Reading a nanobody interface on a bacterial deaminase

The target is 2-iminobutanoate/2-iminopropanoate deaminase from bacteria, an enzyme that clears reactive imine intermediates of amino acid metabolism. The binder is a nanobody, a single antibody domain that grips mainly through three loops, CDR1 to CDR3. Both chains are numbered straight along the sequence, not by an antibody scheme.

Target sequence: MVRKVYNAEGVAASGPYSHAVDAGEFVYFSGQTAMNTIDGPDLTGNIAAQTEQCFNNLFKVMAEADVTSEDVVKVNVYLTTMKNFDAMNEVYKTLFQAPYPARTCVAVLELPLGAEVEIEIVAKK

Starting binder sequence: QVQLVESGGGSVQAGGSLRLSCAASGSLSDNVIVGWFRQAPGKEREGVAALINRFDVAYYANSVKGRFTVSLDNAKNTVYLQMNSLKPEDTALYYCAAYENVRGAPLREKYVDYWGQGTQVTVSA

Co-folded model of the target and the binder:
């Protein structure tokens, strides 16, 4: 079996992963941080801006996979502290409408590249 | 309330180019999705190109990828569709569309809030 994959220009691909994998009915996306943005600004400490950039990166990959926010069925949000939840959520709520995708939001010990927000999605074709 | 008025349609020989314009009356927000649909005789209206302005992410129907480019000039409040390498199969009535919420579905009619009246494009062999 050869994986059908999607990769977007402007989003870094510097490791042993694809930006998304097409699994037939569902598309699975790698998690995105603001630090995955090629030539992006340093957004350390700015949770809203990091969240915005995570979604910008995901929307670039979604366009390659021909899926939209309406097709998203699961979102995983990884923070480095739950104190950042409200700042993340203010951006998040502008990107989806009812009925909402399923969501998990947790705080983890650390994220790659000094990121404070990482977001991954699953979409249904 | 936004009104959309298309222009730039006409007749062209195969291999030629046209640029469609769509003037919007009223302000389009940064969150807008703008795009183009077309309806050929005897066929259902289909999405051609759409732009999520907030992220500068474009979606294209497979039949037009690499030939058509959608853009928005925020200063002129005008949506463009640059159509290159035109084929007889591109003959259709072209509609400008806007959806004032990034949470919509580019290339799909479901959440379109505003439609233009259409401009005819005819491509002769």
């Amino acid at each position: 079996m050869v994986r059908k994959v999607y990769n977007a220009e402007g989003v870094a691909a510097s490791g042993p992963y694809s930006h998304a994998v097409d699994a037939g009915e569902f598309v699975y996306f790698s998690g995105q941080t603001a630090m995955n943005t090629i030539d992006g600004p340093d957004l350390t400490g700015n949770i809203a801006a990091q969240t915005e950039q995570c979604f910008n990166n995901l929307f670039k990959v979604m366009a390659e996979a021909d899926v939209t926010s309406e097709d998203v069925v699961k979102v995983n949000v990884y923070l480095t502290t739950m104190k950042n939840f409200d700042a993340m959520n203010e951006v998040y709520k502008t990107l989806f409408q009812a009925p909402y995708p399923a969501r998990t939001c947790v705080a983890v010990l650390e994220l790659p590249l000094g990121a404070e927000v990482e977001i991954e999605i699953v979409a249904k074709k | 309330q936004v009104q959309l008025v298309e222009s730039g349609g006409g007749s062209v020989q195969a291999g030629g180019s046209l640029r469609l314009s769509c003037a919007a009356s009223g302000s389009l927000s940064d969150n807008v999705i703008v795009g183009w649909f077309r309806q050929a005789p005897g066929k259902e209206r289909e999405g051609v190109a759409a732009l999520i302005n907030r992220f500068d992410v474009a979606y294209y129907a497979n039949s037009v990828k690499g030939r058509f480019t959608v853009s928005l000039d925020n200063a002129k409040n005008t949506v463009y569709l640059q159509m290159n390498s035109l084929k007889p199969e591109d003959t259709a009535l072209y509609y400008c569309a806007a959806y004032e919420n990034v949470r919509g579905a580019p290339l799909r009619e479901k959440y379109v809030d505003y439609w233009g009246q259409g401009t005819q494009v005819t491509v002769s062999a």

Everything said here about structure or binding is computed; none of it has been measured.

In the starting model, CDR2 lies over a greasy patch of the target. Binder I52, F55 and V57 pack on target F59, and F55 also reaches target E52, F55, N56 and L95. Binder R54 forms a salt bridge with target E52 and a hydrogen bond to T94, while Y59 packs on A63 and T68 and hydrogen-bonds to the backbone of V67. CDR3 covers the neighboring surface: R103 packs along T94 to Q97, P106 meets T68, R108 and K110 pair with the acids D71 and E70, and Y111 packs on and hydrogen-bonds to E70. Each design below changes the parent, meaning the best design so far.

The first substitution is A105->G in CDR3. In the parent, A105 only grazes target T68 and E70. From what the model says, A105->G likely diminishes binding, so the parent stays. The model no longer settles on a placement, so there are no new contacts to read. Glycine has no side chain, and losing even that small contact may matter.

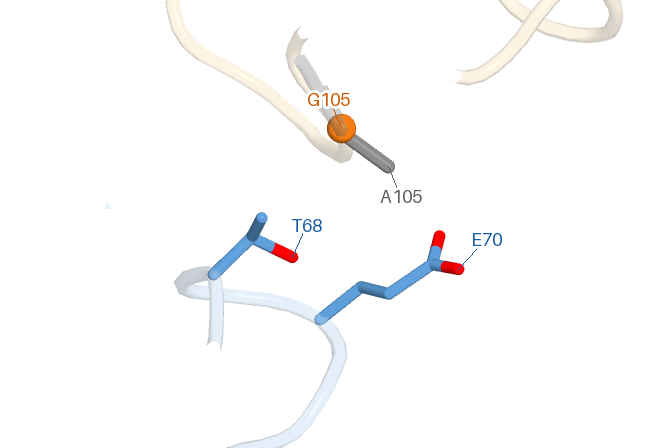
Close-up of A105->G near target T68 and E70, with the old side chain gray, the new one orange and the target blue. These views use one predicted model apiece and draw its polar contacts as dashes; the description keeps to bonds found in a majority of the models.

Next comes Y111->F, also in CDR3. Y111 packs on target E70 and hydrogen-bonds to it. The Y111->F variant is predicted to bind much more weakly, and the parent is kept. Its pose is too uncertain to give contacts. Phenylalanine keeps the ring but lacks the hydroxyl, so a lost polar interaction with E70 is a plausible cause.

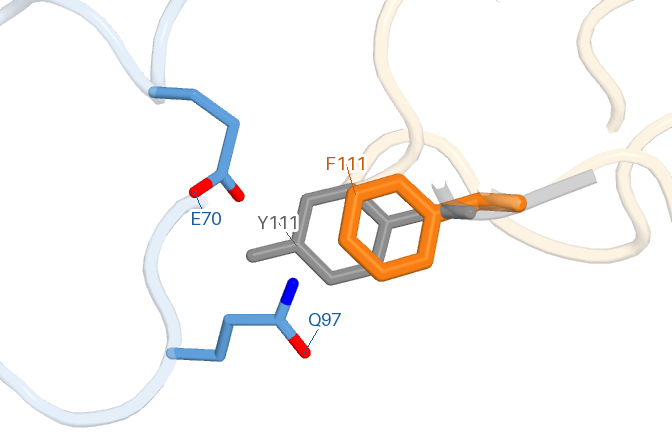
Close-up of Y111->F with target E70 and Q97.

Y99->G changes a CDR3 residue that makes no steady contact with the target. Against the parent, the Y99->G variant is predicted to lose on affinity, and it is set aside. No reliable pose emerges, and the parent's contacts do not explain the drop. An indirect effect on the loop is possible, since glycine is far smaller and more flexible than tyrosine.

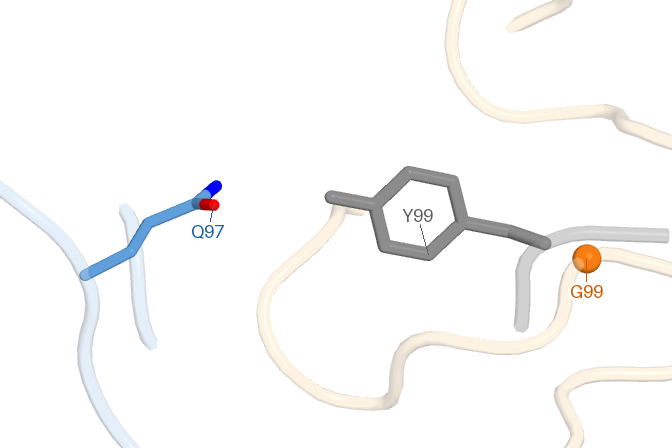
Close-up of Y99->G with target Q97.

F55->V moves to CDR2, where binder F55 packs on target E52, F55, N56, F59 and L95. From what the model says, F55->V likely diminishes binding by a wide margin, so F55 remains. The variant's position on the target is unclear. Valine is nonpolar too, but smaller and without a ring, so it probably cannot cover as much of this patch.

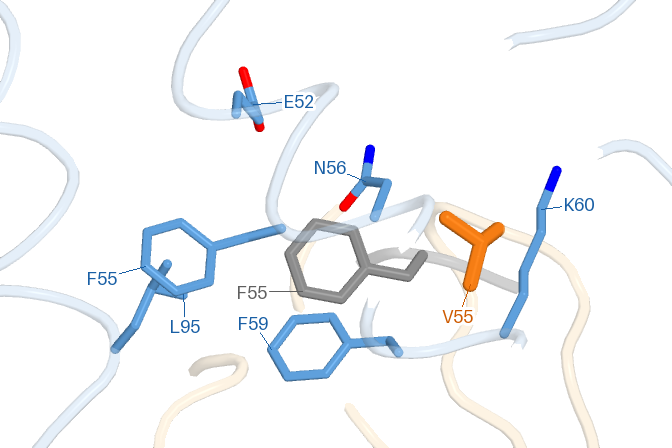
Close-up of F55->V with target E52, F55, N56, F59, K60 and L95.

Y59->R replaces the CDR2 tyrosine that packs on target A63 and T68 and hydrogen-bonds to the backbone of V67. The Y59->R variant is predicted to bind far more weakly; the parent is unchanged. The model offers no dependable contacts for the arginine. A charged, non-aromatic side chain is likely a poor substitute for a ring that packs here.

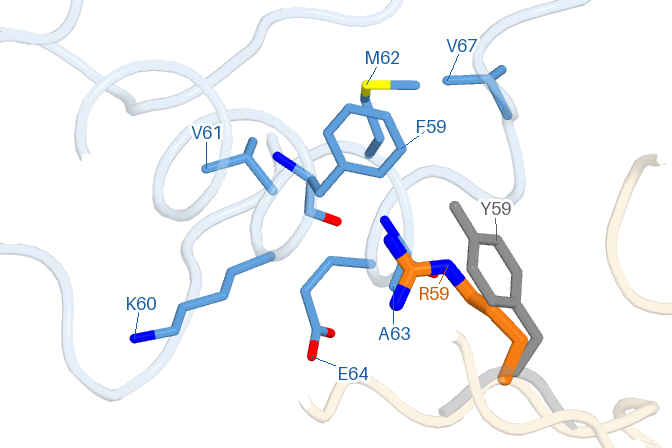
Close-up of Y59->R, laid onto the parent's pose, with target F59, K60, V61, M62, A63, E64 and V67.

P106->L returns to CDR3, where P106 packs on target T68. Against the parent, the P106->L variant is expected to lose heavily on affinity, and P106 stays. The interface cannot be placed with confidence. Both residues are nonpolar, so greasiness alone does not explain the result; the loss of proline's rigidity may contribute.

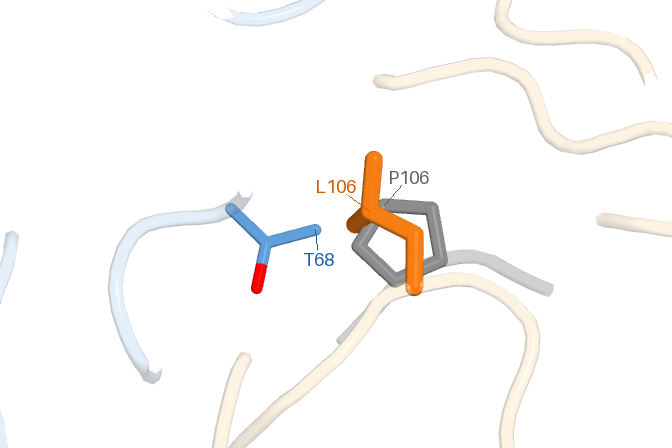
Close-up of P106->L, laid onto the parent's pose, with target T68.

D30->R is in CDR1. D30 carries a negative charge and has no steady contact with the target. From what the model says, D30->R likely enhances binding, so it is carried forward and the parent now has R30. The new arginine forms a salt bridge with target E52, and binder R54 now also packs on L95. Pairing a positive charge with the acidic E52 is the likely benefit.

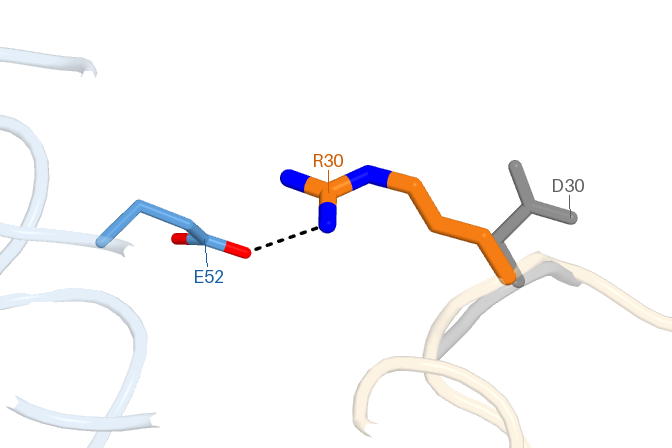
Close-up of D30->R with target E52.

Y59->P revisits the tyrosine that packs on target A63 and T68 and bonds to the V67 backbone. The Y59->P variant is predicted to bind far more weakly, and the parent keeps Y59. Again the model gives no trustworthy pose. Proline, like arginine before it, lacks the aromatic ring, which fits the idea that this site depends on it.

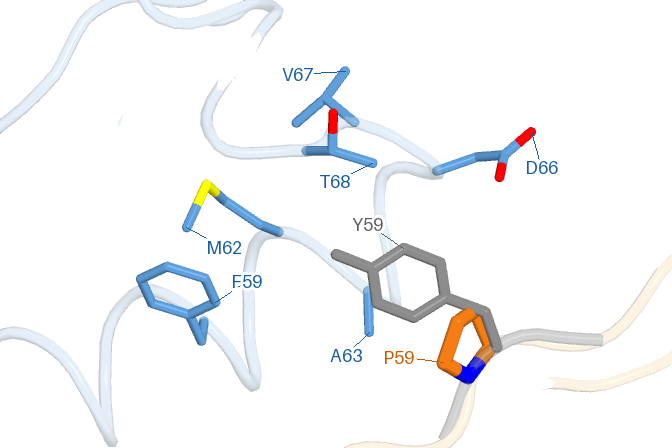
Close-up of Y59->P, laid onto the parent's pose, with target F59, M62, A63, D66, V67 and T68.

G104->V adds a side chain in CDR3 where glycine has no steady target contact. Against the parent, the G104->V variant is predicted to win on affinity by a large margin, and V104 joins R30 in the new parent. The valine itself only brushes target E70 and Q97. Around it, binder R103 gains hydrogen bonds to the backbone of K93 and T94, and A105 now packs on T68, while K110 gives up its salt bridge with E70. The gain may therefore come more from these neighbors than from valine's own light contact.

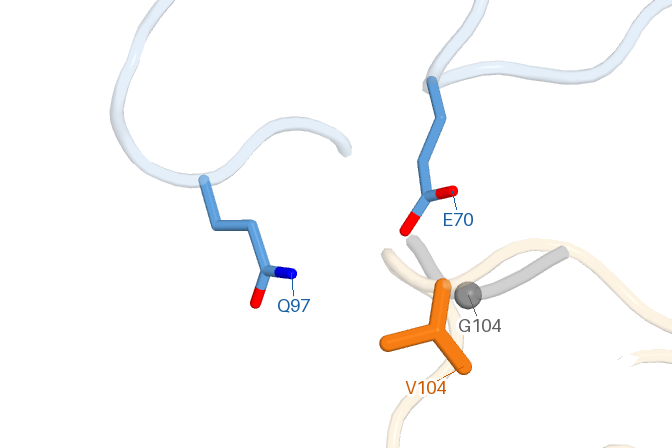
Close-up of G104->V with target E70 and Q97.

V102->L is a small change nearby. V102 lightly touches target S69, T94 and L95. From what the model says, V102->L likely diminishes binding greatly, so V102 stays. Leucine still touches T94 and L95 but not S69, and binder R54 loses its packing on L95. Leucine is as greasy as valine but larger, so a problem of fit is possible, though these modest changes do not fully account for so large a drop.

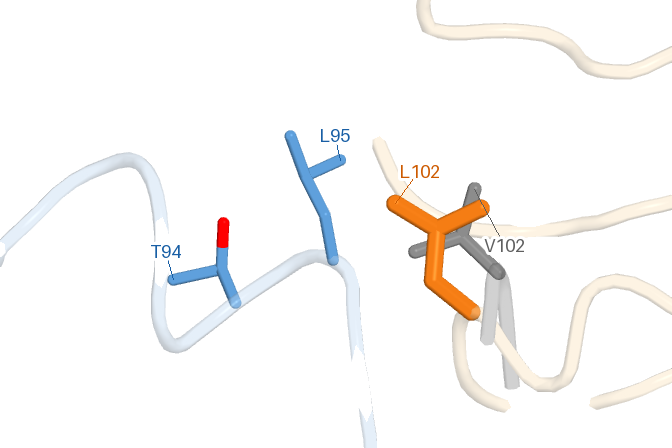
Close-up of V102->L with target T94 and L95.

A105->G is tried again, now in a parent where A105 packs on target T68 and E70. The A105->G variant is predicted to bind more weakly, and the alanine is retained. Glycine's backbone forms a hydrogen bond to E70, yet that does not seem to make up for the lost side-chain packing.

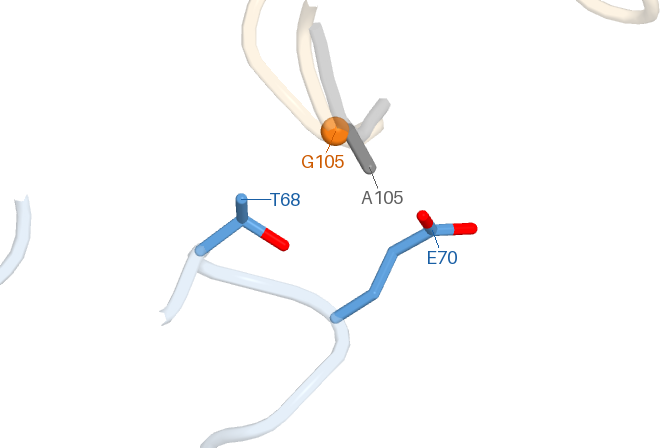
Close-up of A105->G in the newer parent, with target T68 and E70.

Y111->D returns to the tyrosine that packs on and hydrogen-bonds to target E70. Against the parent, the Y111->D variant is predicted to win on affinity, so D111 is carried forward beside R30 and V104. The contacts make this puzzling, because D111 puts a negative charge close to the negative E70. The backbone of A105 does gain a hydrogen bond to E70, which may help, but the reason remains open.

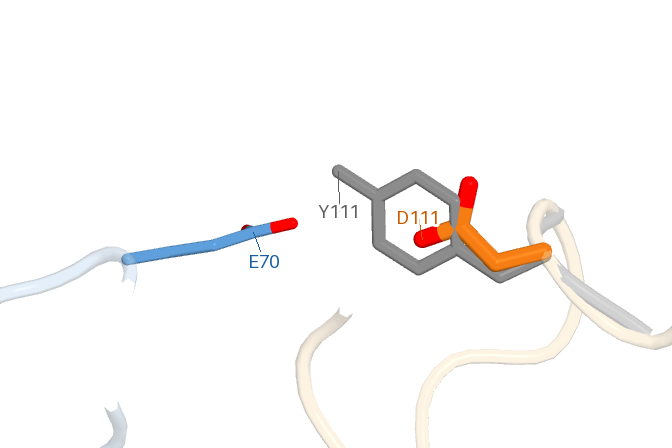
Close-up of Y111->D with target E70.

V57->P is in CDR2, where V57 packs on target F59 and K60. From what the model says, V57->P likely diminishes binding severely, and the parent stands. No clear pose is available. Proline is also nonpolar, so its stiff backbone is a likelier culprit than polarity.

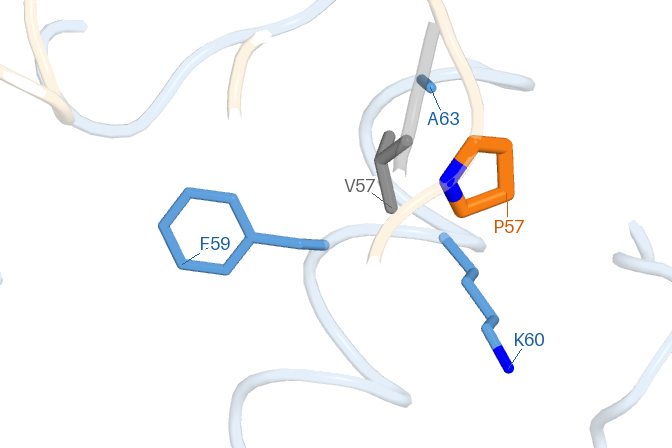
Close-up of V57->P, laid onto the parent's pose, with target F59, K60 and A63.

F55->H tests the CDR2 phenylalanine again; it now packs on target F55, N56, F59 and L95. The F55->H variant is predicted to bind far more weakly, so F55 is kept. The model cannot place it firmly. Histidine has a ring but is more polar, while valine was nonpolar but small. Together they suggest that this patch wants a side chain both large and greasy.

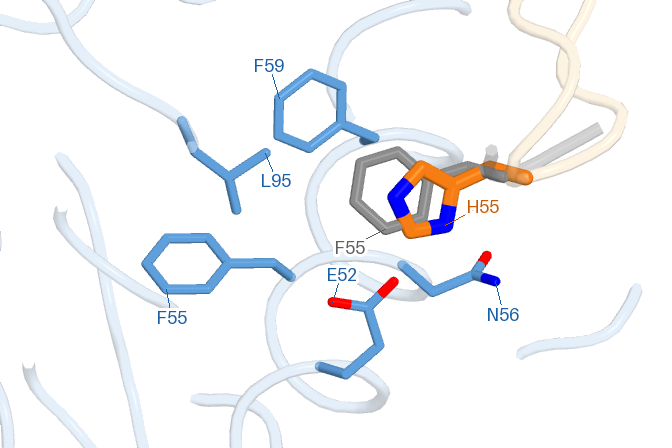
Close-up of F55->H, laid onto the parent's pose, with target E52, F55, N56, F59 and L95.

R54->D reverses the charge of a CDR2 residue that forms a salt bridge with target E52, hydrogen-bonds to T94 and packs on L95. Against the parent, the R54->D variant is predicted to lose badly on affinity, and R54 stays. Its pose is not resolved. An aspartate facing E52 would set two negative charges against each other.

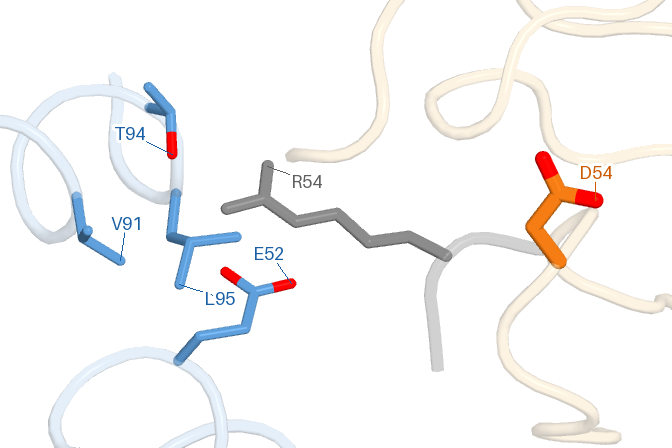
Close-up of R54->D, laid onto the parent's pose, with target E52, V91, T94 and L95.

R54->S removes the charge at the same position, with the same E52, T94 and L95 contacts at stake. From what the model says, R54->S likely diminishes binding greatly, and the parent is unchanged. Here as well, the model commits to no pose. Serine is polar but short and neutral, so avoiding repulsion is apparently not enough; the positive charge and length of arginine seem to matter.

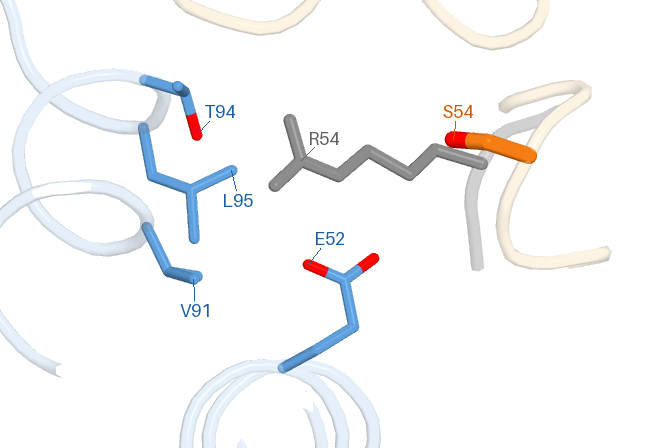
Close-up of R54->S, laid onto the parent's pose, with target E52, V91, T94 and L95.

The best design overall is thus the parent carrying D30->R, G104->V and Y111->D, predicted to bind far more strongly than the start, with a confidently modelled interface.

Final binder sequence: QVQLVESGGGSVQAGGSLRLSCAASGSLSRNVIVGWFRQAPGKEREGVAALINRFDVAYYANSVKGRFTVSLDNAKNTVYLQMNSLKPEDTALYYCAAYENVRVAPLREKDVDYWGQGTQVTVSA

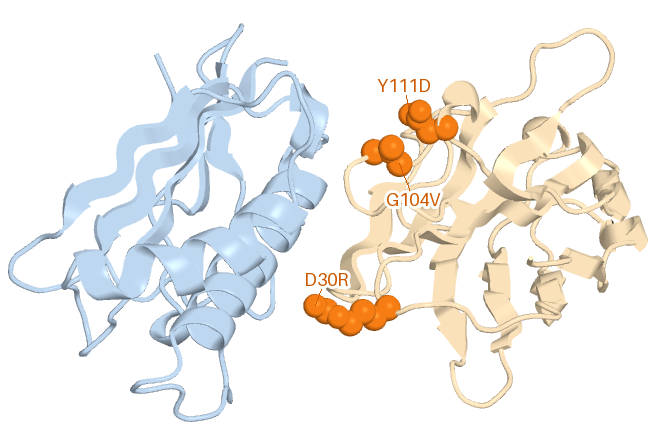
The whole final complex, target pale blue and binder pale orange, with the changed side chains as orange spheres.

What does this target want from a binder? The predictions favor positive charge facing E52, supplied by R30 and R54; at position 54, they disfavor both a negative and a small neutral residue. Against the greasy patch around target F55, F59 and L95, they favor a large, nonpolar aromatic at position 55, and valine rather than proline at 57. They also favor keeping the aromatic Y59 beside A63 and T68. In CDR3, they favor V102 over leucine, V104 over glycine, A105 over glycine and P106 over leucine. R103 makes many contacts with K93 to Q97, but no substitution tests it. Y99 also seems worth keeping over glycine, though no contact shows why. Position 111 calls for caution: phenylalanine fares badly in the starting design and aspartate well in a later one, and its closeness to E70 is no general case for placing acids together.